Designing a minibinder against a Bacillales acyltransferase

The binder covers the N-terminal stretch of an acyltransferase from Bacillales, a surface of two short strands and their neighbouring loops. It offers backbone edges for strand pairing, hydrophobic side chains and scattered charges.

Target sequence: MFIRKNASFRIDFNGVLNIEEKVFINDNCNINCVNKVSIGKNTKIAPNVCINDHDHNYKNPEEYHLVVGEVIIGKNVWIGSNVVILRDTVIGDNVVVAAGSVVKGNVPSNTLFVNKRENIAIDYTSKSS

Starting binder, 81 residues: MKYKSENVEITQIDEKTVEVVLKGPFKIKVPGQEFEIEISVKGDALILRNLTPDPNVHIELEIYQEGDLTVIPIKARKRKQ

Predicted structure:
Amino acid sequence: MFIRKNASFRIDFNGVLNIEEKVFINDNCNINCVNKVSIGKNTKIAPNVCINDHDHNYKNPEEYHLVVGEVIIGKNVWIGSNVVILRDTVIGDNVVVAAGSVVKGNVPSNTLFVNKRENIAIDYTSKSS
Amino acid sequence: MKYKSENVEITQIDEKTVEVVLKGPFKIKVPGQEFEIEISVKGDALILRNLTPDPNVHIELEIYQEGDLTVIPIKARKRKQ
Repeated sequence: MFIRKNASFRIDFNGVLNIEEKVFINDNCNINCVNKVSIGKNTKIAPNVCINDHDHNYKNPEEYHLVVGEVIIGKNVWIGSNVVILRDTVIGDNVVVAAGSVVKGNVPSNTLFVNKRENIAIDYTSKSS
Repeated sequence: MKYKSENVEITQIDEKTVEVVLKGPFKIKVPGQEFEIEISVKGDALILRNLTPDPNVHIELEIYQEGDLTVIPIKARKRKQ
């Protein structure tokens, strides 16, 4: 594995972080693990990626303060810059995740994952002054 | 305190901070004053398991390379409920 500068890892409670062979993690990535985060062989992670296997339990504040899940990333995955990976995400093998995506749920192997967006450009100078 | 072997060095920096230097394959429990973490190395793969009993103790770490060595500074922080 190879991990560039300013990558930070947090492993709370009884969390398990598994980083397989030949994983590359670029600058300023954050991995926050309270249960399980697994990164498969030869996966490459671009700069400023954030991975969380949990969320705040804002719906039931009287209960345990975290909603705990897992993050499983397969082998030969390419994760673009500024991607956020949320709890209960399973990324299959040979996936490409487009830069700036927010990922949750199952991403099938051999796919390109993209958050579909509609762009709008609003002219802020159209009003007469 | 410092622990040295063929495959690992462990240095106690302060009560909450330990530095681990990886030189080869091993599996070890790294005891600290306020935390316990298991580190397993198999080839180029790394598995980190937090074994700390106190759920209010949070483990922060870095993982970086210096030449052919992998260095893991491990710090414990205690949070309020």

All structures and outcomes here are computed, with effects judged by comparing modelled interfaces, and none is measured. Two binder strands meet the target: one pairs with target L17 and I19, the other with target F9 and I11. Each variant is compared with the parent, the best design up to that point. Mutations are always in the binder.

What does H58Y/Y64F do to the starting design?

Prediction: The modelled interaction is about unchanged, and the parent stays. H58 hydrogen bonds to target D12, while tyrosine gives up that bond and lies against target R10 and D12, perhaps an even trade. Either ring at 64 only grazes target I3. Binder D44 also loses its packing on target M1, and Q65 its bond to the backbone of target I3.

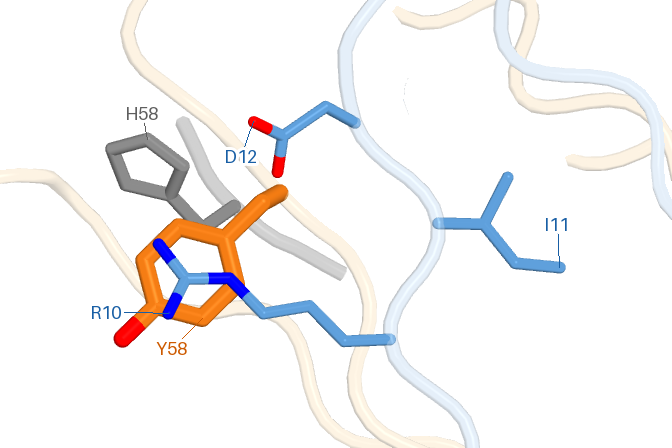
H58Y near target R10, I11 and D12, with the old side chain gray, the new one orange and target residues blue. Each close-up shows one of several predicted models, with close polar atoms joined by dashes; the text follows the consensus of the predictions, so the two can differ.

How does E60G fare?

Prediction: It is expected to reduce affinity sharply and is dropped. E60 rests against target R10 and forms a salt bridge with it, whereas the glycine variant cannot be placed reliably on the target. Glycine removes the charge and favors strands poorly, so either effect could be responsible.

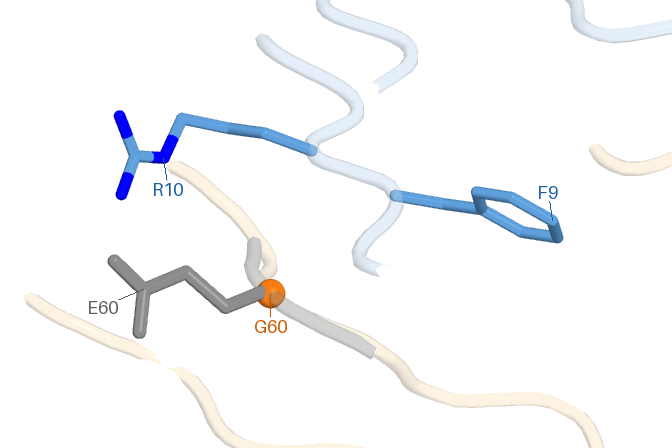
E60G beside target F9 and R10.

What follows from K42S/I47N?

Prediction: Little changes, so the parent is retained. K42 has no lasting contact, and serine only brushes target E21. I47 sits against target N18, while asparagine lightly touches target V16, L17 and N18. Close packing at 47 seems dispensable.

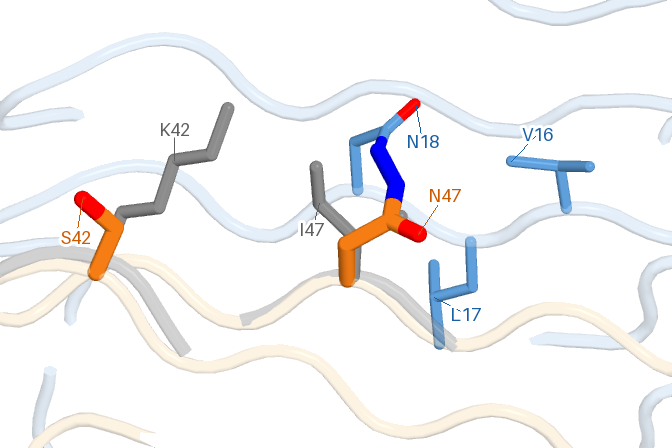
I47N and K42S, with target V16, L17 and N18.

What is the effect of P73K?

Prediction: The modelled interaction gets stronger, and this becomes the parent. Neither residue at 73 holds a contact with the target, but binder Y64 now packs against target K5. Position 73 lies in a strand, where proline cannot donate a backbone hydrogen bond, so replacing it may help indirectly by steadying the binder's sheet.

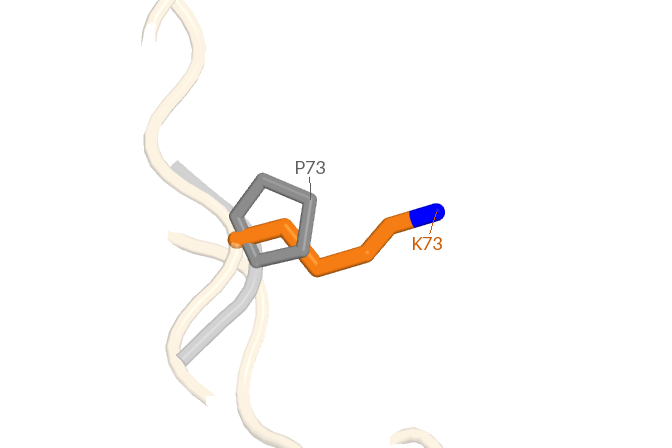
P73K, with no target residue close enough to show.

How does V57I/I63V compare?

Prediction: This pair is expected to reduce affinity and is set aside. Position 57 only skims target D12 either way, and the smaller V63 still meets target I3 and F9. Binder E60 trades its salt bridge with target R10 for a hydrogen bond to target S8, while D44 gains a backbone bond to target M1 and L46 packs on target I19. The lost bridge or thinner packing at 63 may outweigh these gains.

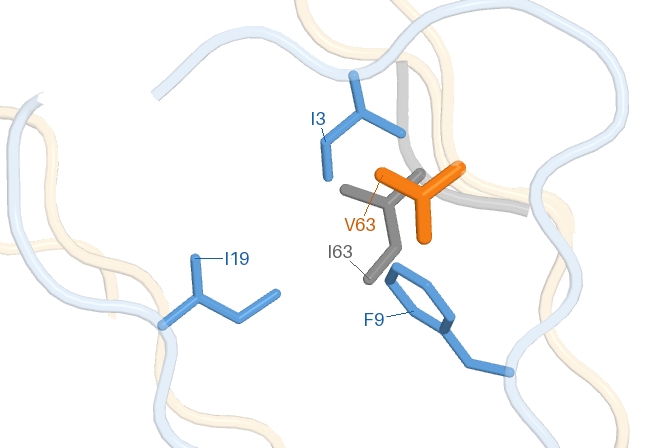
I63V among target I3, F9 and I19.

What happens with D44A/L61I?

Prediction: The modelled interaction gets much weaker, and the parent stands. No dependable pose emerges. In the parent, loop residue D44 hydrogen bonds to the backbone of target M1 and K22, which alanine's side chain cannot do. L61 pairs with target F9 and nestles against F9 and I11, a fit that isoleucine could alter. This variant cannot separate the two effects.

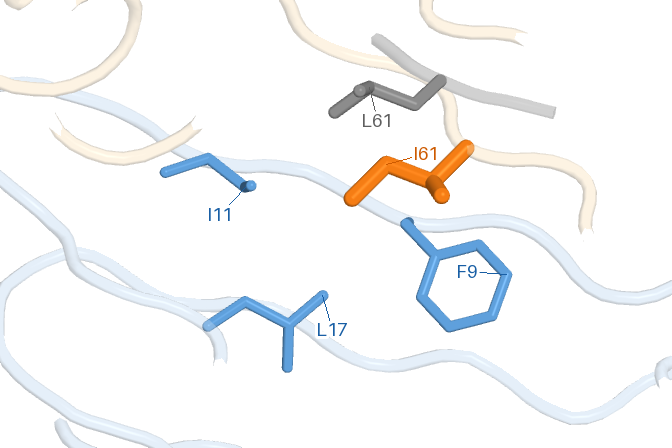
L61I laid onto the parent's pose, near target F9, I11 and L17.

Where does V41M/I47R lead?

Prediction: It is expected to enhance affinity, and both mutations are carried forward. V41 has no persistent contact, while the longer methionine just reaches target M1. Arginine at 47 keeps the contact with target N18 and adds V16. Either extension could contribute.

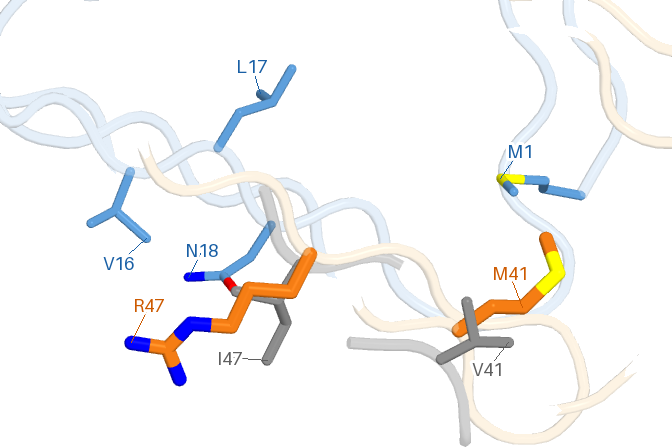
I47R and V41M, with target M1, V16, L17 and N18.

What does K42R/Y64E do?

Prediction: Expected affinity falls steeply, so neither is kept. Lysine and arginine at 42 both graze target E21. Y64 packs on target K5, but glutamate makes no stable contact despite its complementary charge. Binder Q65 also leaves target M1, though D44 gains a backbone bond there. Losing the ring, a broad surface for lysine's aliphatic chain, is the likelier cause.

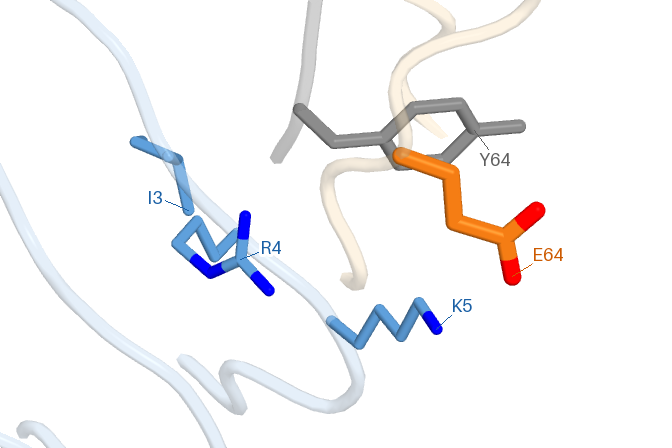
Y64E near target I3, R4 and K5.

How does L48W/R49A perform?

Prediction: The modelled interaction becomes far weaker, with no credible pose, and the variant is discarded. L48 fits against target I11 and L17 while pairing with the L17 backbone, and R49 lies on target V16. Tryptophan may be too bulky for the first site and alanine too short for the second.

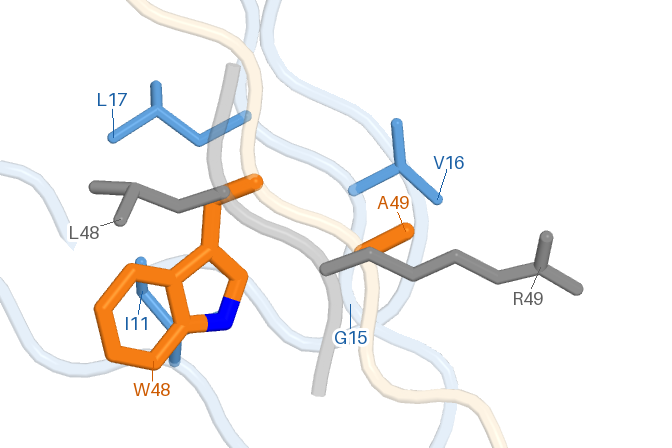
L48W and R49A, with target I11, G15, V16 and L17.

What comes of N56D?

Prediction: The modelled interaction holds level, and the parent remains. This loop position has no steady target contact as either amide or acid, so the added charge probably faces solvent.

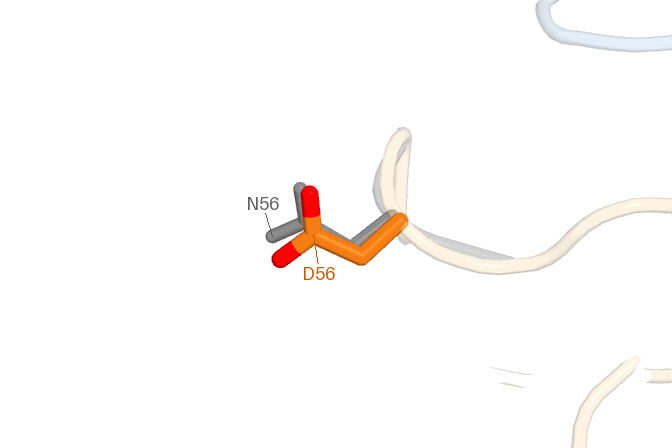
N56D, with no target residue within drawing range.

What about D44A/N50P?

Prediction: A large loss of affinity is expected, and the pair is rejected. The model finds no convincing placement. Besides removing the D44 side-chain bonds, it disrupts N50, whose side chain bonds to the backbone of target I11 and F13 and whose own backbone bonds to target N14 and G15. Proline lacks both the side-chain amide and the backbone NH, so either mutation could be damaging.

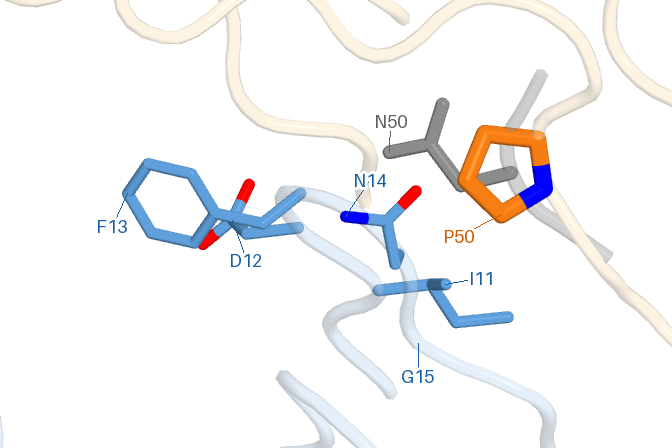
N50P beside target I11, D12, F13, N14 and G15.

What is the result of F26A/R77H?

Prediction: The modelled interaction strengthens, making this the new parent. Neither strand position holds a target contact before or after, and binder N50 loses its backbone bond to target N14. The contacts do not explain the gain.

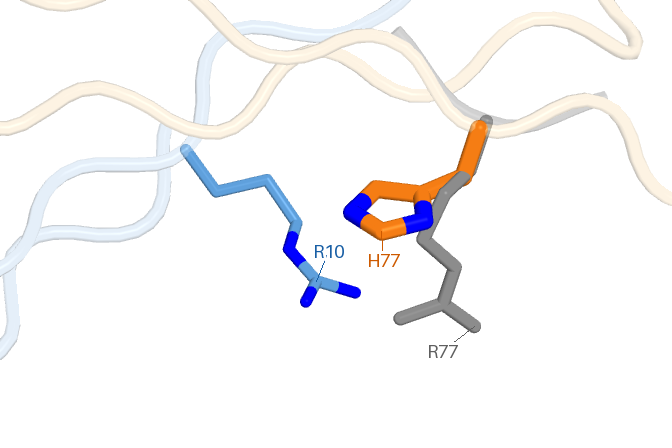
R77H with target R10.

How does R47I/N56D compare?

Prediction: Expected affinity stays about the same, as does the parent. Isoleucine keeps target N18 but lets go of V16, position 56 stays clear of the target, and binder N50 regains its bond to target N14.

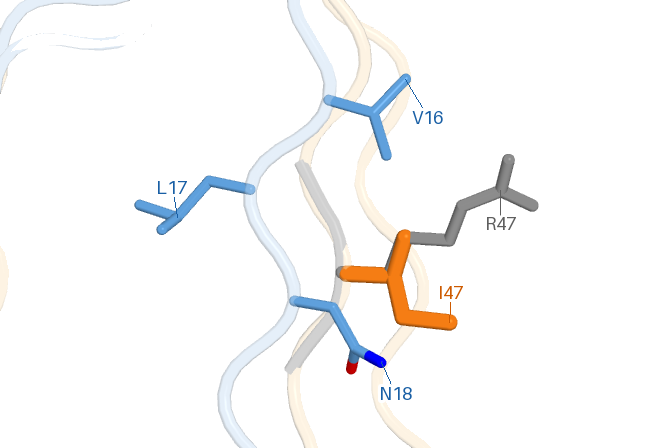
R47I against target V16, L17 and N18.

What does R47E/L61I bring?

Prediction: There is no appreciable change in the modelled interaction, and it is not adopted. Glutamate covers target V16 and N18 as arginine does, suggesting that charge matters little here. I61 keeps the backbone bond to target F9 and the packing on I11, but loses the packing on F9. Binder L48 stops packing on target L17, while N50 recovers its bond to target N14. Since L61I is tolerated here, D44A is the likelier cause of the D44A/L61I result.

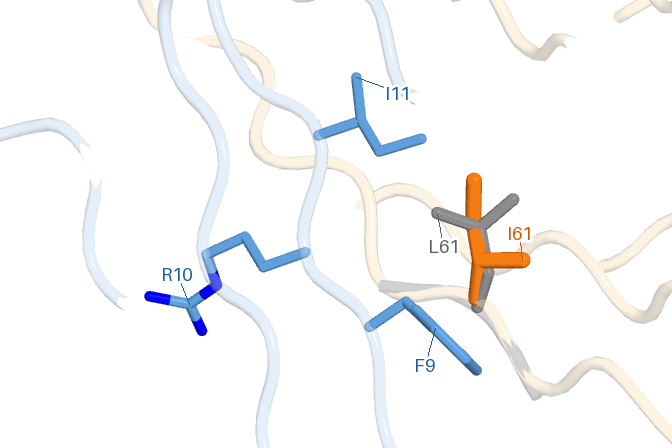
L61I beside target F9, R10 and I11.

How does D44A/I59P fare?

Prediction: It is expected to reduce affinity greatly and is dropped. No trustworthy pose remains. The backbone of I59 bonds to target I11 and D12, and proline would probably interrupt this pairing. Alanine again removes the side-chain bonds from 44 to target M1 and K22, so the blame cannot be divided.

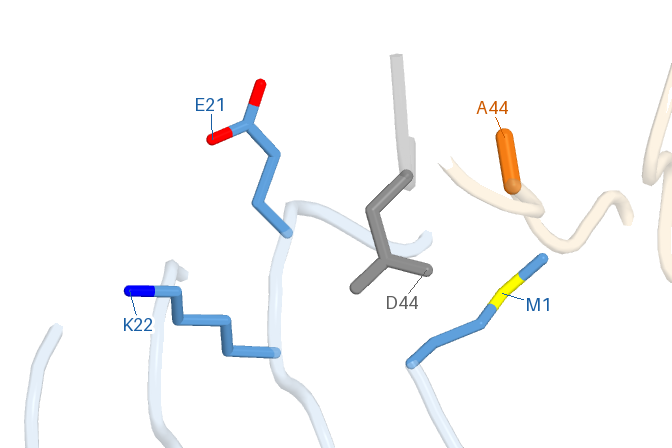
D44A laid onto the parent's pose, near target M1, E21 and K22.

What follows from D44L/L48K?

Prediction: The modelled interaction weakens drastically, and the parent is kept. The binder again has no reliable placement. Leucine resembles aspartate in shape but cannot make its side-chain hydrogen bonds, and lysine at 48 would put a charge against hydrophobic target I11 and L17. Either could account for the loss.

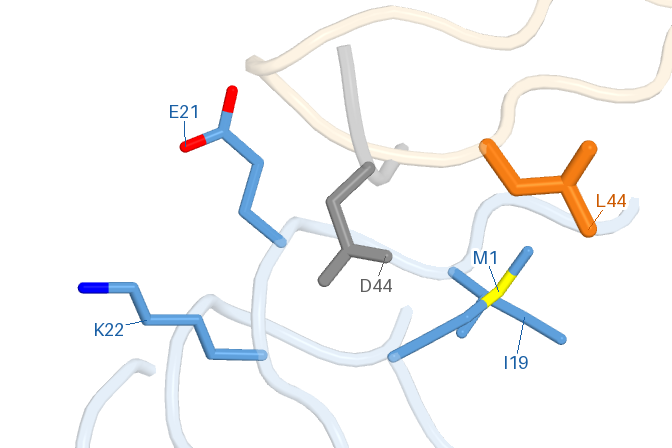
D44L laid onto the parent's pose, near target M1, I19, E21 and K22.

What does R47I do alone?

Prediction: Expected affinity is essentially unmoved, and R47 stays. Isoleucine retains target N18 and loses V16 at no evident cost. This suggests that V41M drove the gain from V41M/I47R, although it is never tested alone.

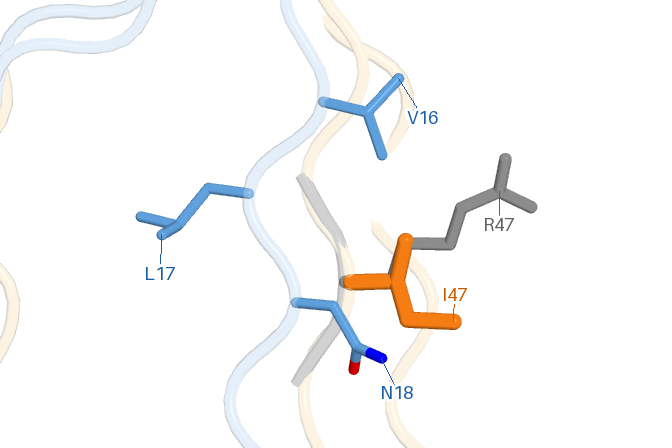
R47I near target V16, L17 and N18.

The best design carries F26A/V41M/I47R/P73K/R77H. Its modelled interface is confident and much stronger than that of the start.

Final binder: MKYKSENVEITQIDEKTVEVVLKGPAKIKVPGQEFEIEISMKGDALRLRNLTPDPNVHIELEIYQEGDLTVIKIKAHKRKQ

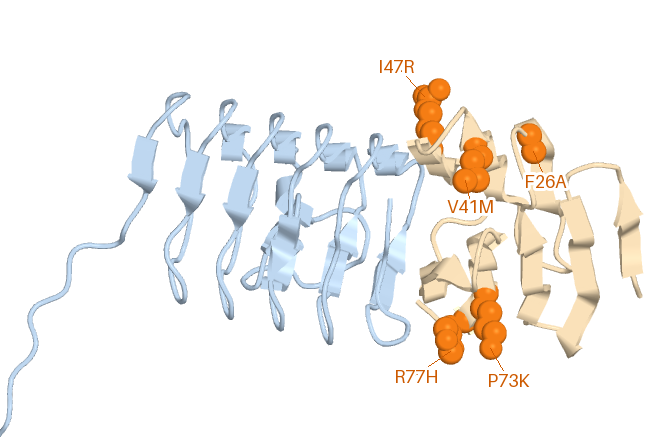
The final complex, with the target pale blue, the binder pale orange and side chains that differ from the start as orange spheres.

The predictions favor a binder that pairs with both target strands, through the backbones of binder 46, 48 and 50 on one side and 59 and 61 on the other. They favor medium-sized hydrophobic side chains at 48, 61 and 63, facing target I3, F9, I11 and L17. Around these sit D44 and N50, bonding to the target backbone, E60 opposite target R10, and an aromatic ring at 64 against target K5. Methionine at 41 and lysine in place of proline at 73 are worth keeping, while 47 and 56 tolerate variety.

The predictions disfavor glycine at 60. They also caution against replacing D44, proline at 50 or 59, bulk or charge at 48, and glutamate at 64, though each of these is seen only alongside another mutation.